User: I have a nanobody design against a GntR family transcriptional regulator from Alphaproteobacteria. How does it sit on the target?

Target: MADEIEGPQGQGAYRRLLEDIRSGALAPGARLRETDLAERLGISRTPVREAIRQLEADGLVVHLPRQGATIRSLDHAEVVELYEMRIVLEGTAARLAARAASDIELAELAALNTELGQAPAGPQARELNRVFHRTLIEAARNRFLIKAMSALQKTLLILGPTTLSDPGRAQTAVGEHAAVLAALQARDGLAAEIAMRAHVEAALSARIRGMRGRELPMEDGV

Starting design: QVQLQESGGGLVQAGGSLRLSCAASGNTKPILYFGWYRQAPGKEREFVASILLSRYSRYADSVKGRFTISRDNAKNTVYLQMNSLKPEDTAVYYCAVGLTPESAPTGTPGYWGQGTQVTVSS

A model of the two together, with the target as the first chain:
Amino acid sequence: MADEIEGPQGQGAYRRLLEDIRSGALAPGARLRETDLAERLGISRTPVREAIRQLEADGLVVHLPRQGATIRSLDHAEVVELYEMRIVLEGTAARLAARAASDIELAELAALNTELGQAPAGPQARELNRVFHRTLIEAARNRFLIKAMSALQKTLLILGPTTLSDPGRAQTAVGEHAAVLAALQARDGLAAEIAMRAHVEAALSARIRGMRGRELPMEDGV
Amino acid sequence: QVQLQESGGGLVQAGGSLRLSCAASGNTKPILYFGWYRQAPGKEREFVASILLSRYSRYADSVKGRFTISRDNAKNTVYLQMNSLKPEDTAVYYCAVGLTPESAPTGTPGYWGQGTQVTVSS
């Protein structure tokens, strides 16, 4: 649907800029200059401008005084608020998936978690984790929940480096996924919801710990 | 008892492209994993690529960026698009499948095809 509203170069520029955000090439706080981006992408400024406005509509770009279009950076409170919604929505998705997921979808989640446990920490672990959560959310069979999660998933792109770059956190996440999976396999919706909420809470804790590890002490009030 | 039929191999010049196909039949459960392996003369069979039902895919480092794996779940078929082929890619290519998470193509897959020859000339 959205693809038919945008021009072809605007859609292509949007995807390329979104990929830059996903990869870290455009970091939170980075300034988006139309002329520089048009030059780098090898296109005119009009589709770049359209792509920037699409990113703004998605909540990934803000306009700051004297800086212009900038990749949005979430503060500590906004990260907590984002994860509060994740806990509710992903927990509910797990509860619904316990009833609605097919046996092959449960086998797929198990396979993804096995692959995650064998993957090196970093980008590969991040992608496996994303696919695991997406597969689970789709298995919930609730179109409104899927739509709500899609909006949140875009905002997750601007949180900075993945916590799954830490091998310890990556292995702990595998165990947390296994607990969700066990509840899904037992078709126990309440247990699945509890396990998923615990997993997202642990993900928030890891995110907060990672943010503190990267911040200078003076910036945190010392 | 899953049966696998590979096709699409052949002779191609360096820099060329080939597309391999593998059709699965006889399975009583949906195919969880498809994988491609290859074996050059005198060498051990090596992993090339795999794809899950969700289409999450994995590649050997030697083929990343050049090869693309895909699957058509309605046709029970996996494909391997091989671009920018090199003489080092010369091998018999085997399709493999797994029906469970433990039989992933990265380890000891449950079922194998007969193989199709790919030859890349310099």

Advisor: It lies against a helical surface of mixed hydrophobic and acidic residues. Nothing here is measured in a lab: structures and outcomes alike are computed predictions. Numbering is sequential along each chain.

In the binder's CDR2, L52 contacts target L112, L53 meets I104, and Y56 covers L112, L128 and V131. Binder S54 and the L53 backbone hydrogen bond to target E108, while R58 forms a salt bridge with E115. In CDR1, P30 rests on target I104 and L32 on A107, E108 and A111. CDR3's P101 touches target A110 and A111. This design is the reference until another beats it.

User: Is S54T with A104L likely to hurt the interaction?

Advisor: Yes, the pair is predicted to hurt it, so the reference stays. Binder S54 hydrogen bonds to target E108, while A104 has no stable contact, and the mutant cannot be placed reliably. Threonine's extra methyl may crowd E108, but the two mutations' effects cannot be separated.

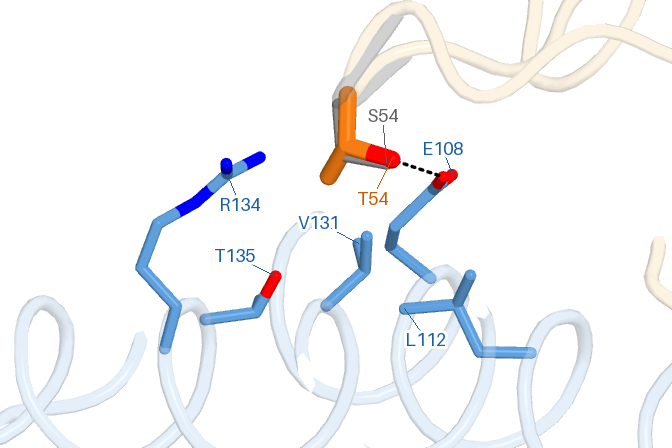
S54T near target E108, V131 and R134, with the old side chain gray, the new one orange and target residues blue. The close-ups each come from a single predicted structure, whose polar contacts are dashed; the text goes by what most predictions agree on, which may be fewer bonds.

User: Is P30D with Y56W harmful or helpful to the complex?

Advisor: Very harmful, by prediction. Binder P30 sits on target I104 and Y56 on L112, L128 and V131; with both replaced, no dependable pose emerges. Aspartate may suit its hydrophobic neighbor poorly, or tryptophan may be too large for the tyrosine's site. Neither is kept.

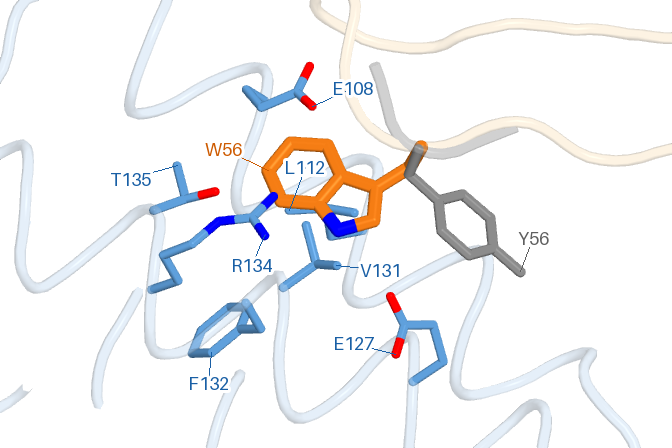
Y56W laid onto the reference pose, near target L112, E127 and V131.

User: Would you expect P30W to help the binder engage?

Advisor: No, I expect it to hinder engagement greatly, and it is dropped. Compact proline fits against target I104, whereas the tryptophan design has no clear placement. The large ring may not fit there.

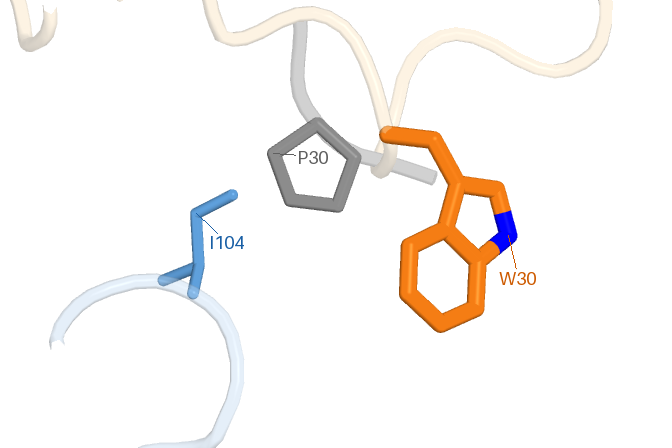
P30W laid onto the reference pose, beside target I104.

User: Choose one label for L32I: beneficial, detrimental or neutral.

Advisor: Detrimental, as modelled, so leucine stays. Binder L32 lies across target A107, E108 and A111, and isoleucine leaves the pose uncertain. The two are equal in size, which suggests that branching next to the backbone is the problem.

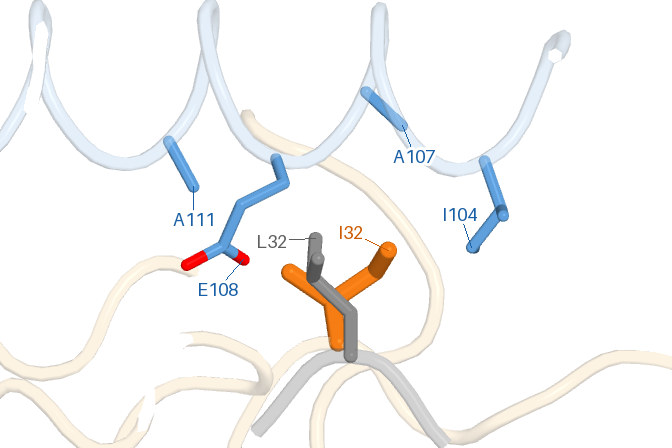
L32I near target I104, A107, E108 and A111.

User: Is binding better after L52R, or not?

Advisor: Predicted binding is better, yes, and this becomes the reference. Leucine touches target L112; arginine instead lies along E108 and forms salt bridges with both E108 and E115. Binder S54 also gains a backbone hydrogen bond to target R134. Pairing with two glutamates apparently outweighs the contacts lost, those of binder L32 with A107 and E108 and of P101 with A110.

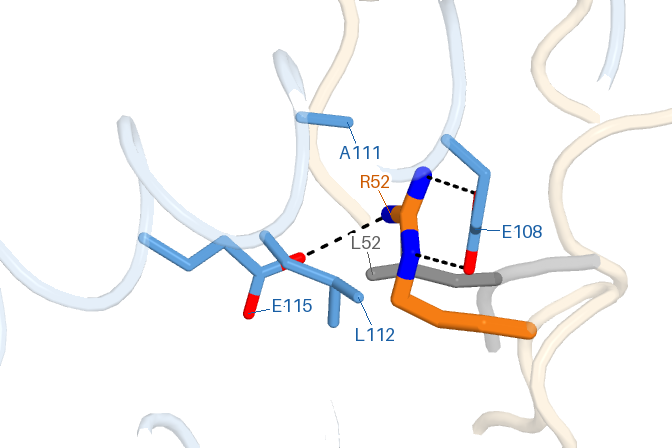
L52R among target E108, A111, L112 and E115.

User: Is P30E worth synthesizing if I want tighter binding?

Advisor: Probably not; predicted binding is about the same, and the reference holds. Glutamate only grazes target I104, where proline makes fuller contact, while binder L53 picks up target E105. These small changes may offset each other.

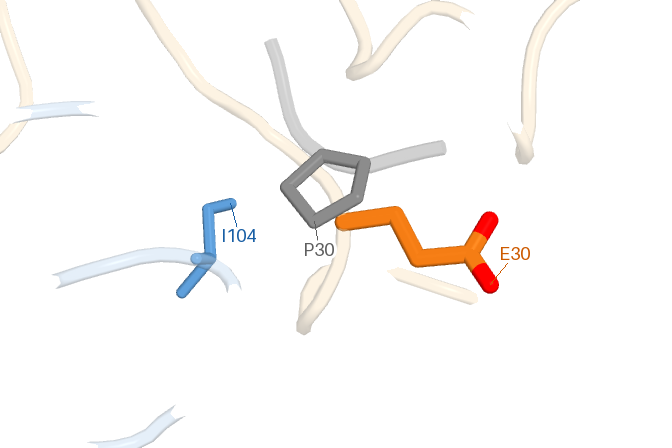
P30E beside target I104.

User: Is R52K likely to hurt the interaction?

Advisor: Yes, the predicted loss is large, so arginine stays. Binder R52 bridges target E108 and E115, but lysine yields no trustworthy pose. Charge alone seems insufficient: arginine's longer reach and broad guanidinium group may be needed to engage both glutamates.

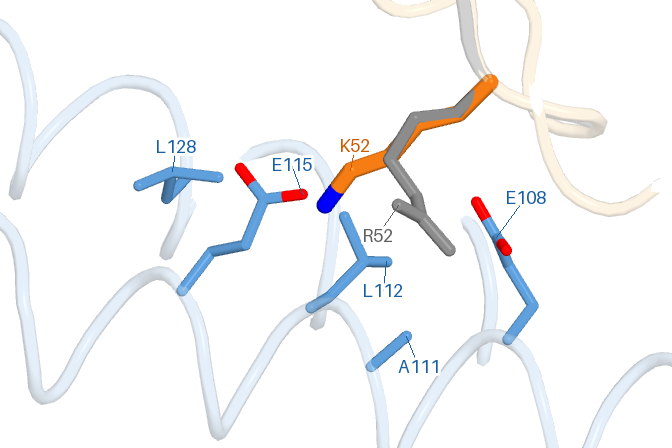
R52K laid onto the reference pose, near target E108, L112 and E115.

User: Is R52P harmful or helpful?

Advisor: It is predicted to be very harmful and is discarded. Proline cannot form the salt bridges to target E108 and E115, and the binder's placement becomes unclear. Its ring may also distort the start of CDR2.

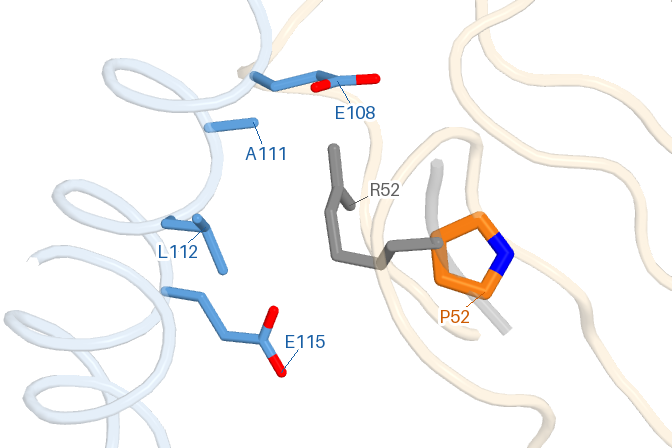
R52P near target E108, A111, L112 and E115.

User: Would you expect K29S with P105V to help engagement?

Advisor: Yes, the pair is expected to help, and both enter the reference. Binder position 29 has no lasting target contact as either residue. In CDR3, P105 only brushes target E115, whereas valine settles against A111. That hydrophobic contact is a plausible reason, though neither mutation is assessed alone.

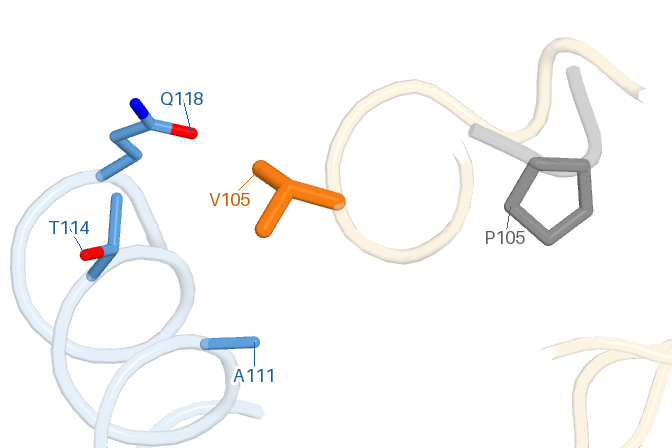
P105V near target A111, T114 and Q118, with the old binder laid onto the new pose.

User: Which label fits the reversion R52L: beneficial, detrimental or neutral?

Advisor: Strongly detrimental in the prediction, so R52 remains. Leucine cannot pair with target E108 and E115, and no reliable complex forms in the model. The contacts do not explain why the starting design tolerates it better.

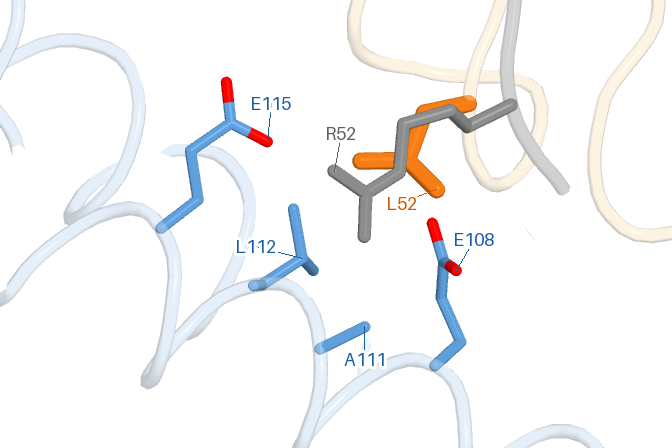
R52L laid onto the reference pose, near target E108, L112 and E115.

User: Is binding better after R58K?

Advisor: Yes, it is predicted to be better, making this the reference. Lysine keeps arginine's salt bridge with target E115, and binder L32 regains contact with target E108. The shorter side chain may let the binder seat more comfortably, though the contacts change little.

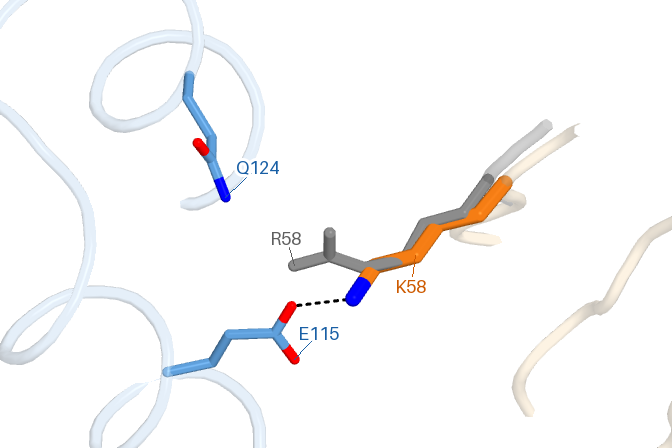
R58K near target E115 and Q124.

User: With K58 in place, is R52L worth synthesizing for tighter binding?

Advisor: No, it is predicted to bind far worse, and the reference stands. Removing the arginine's bridges to target E108 and E115 again leaves the pose unresolved. Binder K58 apparently cannot compensate.

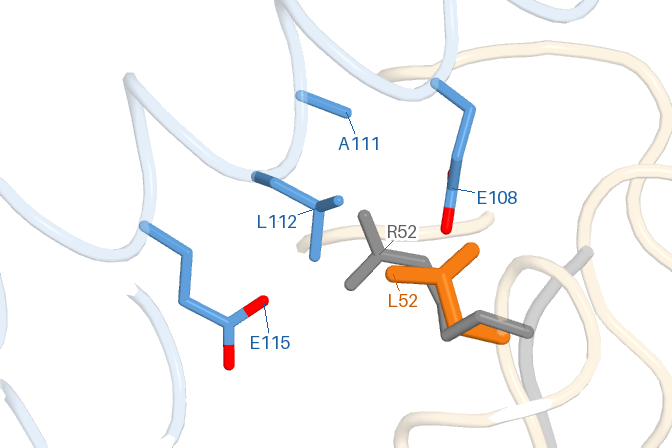
R52L laid onto the reference pose, beside target E108, A111 and E115.

User: Is Y56D likely to hurt the interaction?

Advisor: Yes, severely, according to the prediction, so tyrosine stays. In the reference, binder Y56 lies on target E127, L128 and V131; the aspartate design has no convincing pose. It probably leaves hydrophobic surface uncovered while bringing negative charge near E127.

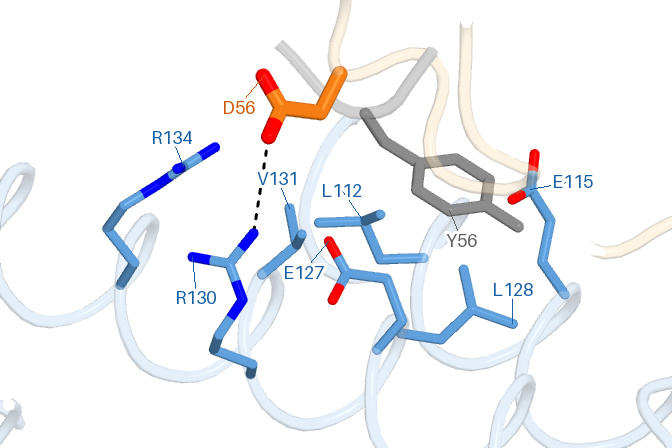
Y56D near target E127, L128 and V131.

User: Is P30N harmful or helpful?

Advisor: Helpful, as computed, and it joins the reference. Asparagine touches target I104 more lightly than proline does, while binder L32 recovers contact with target A107. A small neutral residue may let CDR1 settle better. Simply removing proline cannot be the reason, since glutamate changes little and tryptophan fares badly.

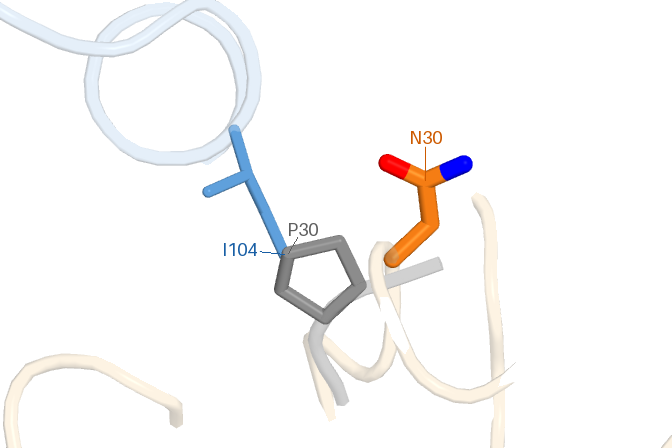
P30N beside target I104.

User: Would you expect L53K to help engagement?

Advisor: No, predicted engagement is far weaker, and leucine is retained. Binder L53 nestles against target I104, E105 and E108, whereas lysine only skims I104 and E108. Despite the nearby acids, this spot seems to need hydrophobic packing.

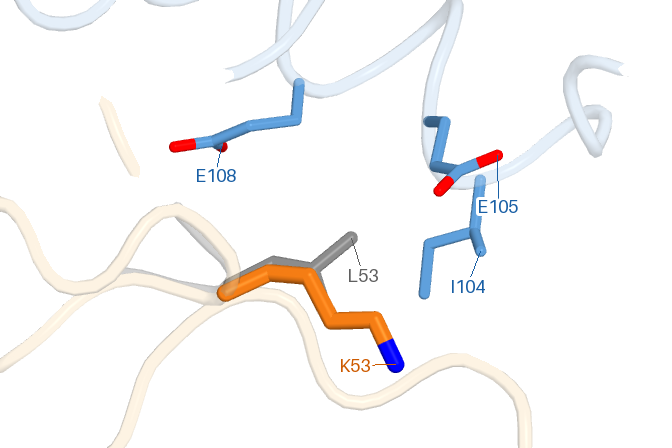
L53K near target I104, E105 and E108.

User: Choose a label for I31M with A104Y: beneficial, detrimental or neutral.

Advisor: Detrimental, by a large predicted margin, so neither is kept. Binder residue 31 hardly reaches target I104 before or after, and binder residue 104 has no steady partner either way. Elsewhere, binder L32 loses target A107 and V105 loses T114. Either mutation could be displacing its neighbor in the loop.

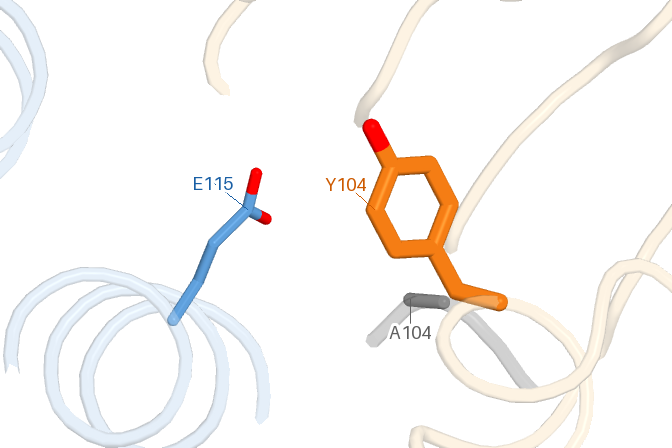
A104Y near target E115.

User: Which design is best overall?

Advisor: The one carrying K29S, P30N, L52R, R58K and P105V. It is predicted to be far better than the start, with a confidently modelled interface.

Final design: QVQLQESGGGLVQAGGSLRLSCAASGNTSNILYFGWYRQAPGKEREFVASIRLSRYSKYADSVKGRFTISRDNAKNTVYLQMNSLKPEDTAVYYCAVGLTPESAVTGTPGYWGQGTQVTVSS

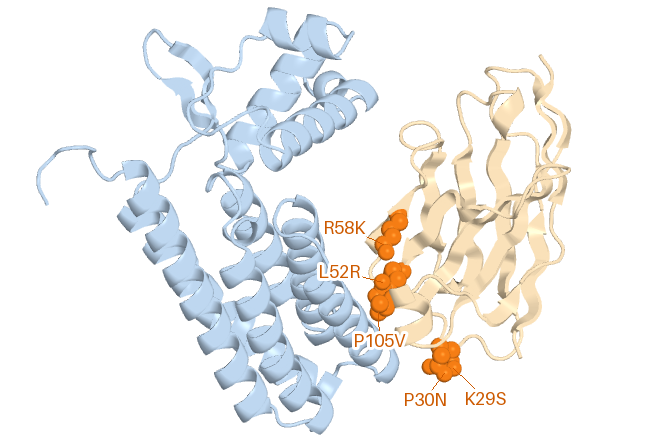
The whole final complex, with the target pale blue, the binder pale orange and side chains that differ from the start as orange spheres.

User: What does this target want from a binder?

Advisor: The predictions favor an interface centered on CDR2. Arginine at 52 bridges target E108 and E115, and lysine at 58 also pairs with E115. Leucine at 53 covers target I104, E105 and E108, serine at 54 hydrogen bonds to E108 and R134, and tyrosine at 56 covers L128 and V131. Binder R55 pairs with target E138, although it sits near the like-charged R134.

Around that core, they favor modest hydrophobic side chains: binder L32 on target I104, A107 and E108, P101 on A107, and V105 on A111, T114 and E115. At binder position 30, asparagine does best among the residues tried.

They disfavor lysine, leucine or proline at 52, lysine at 53, aspartate at 56, tryptophan at 30 and isoleucine at 32. Larger residues at binder positions 31, 54, 56 and 104, and aspartate at 30, also warrant caution, though that evidence comes only from paired mutations.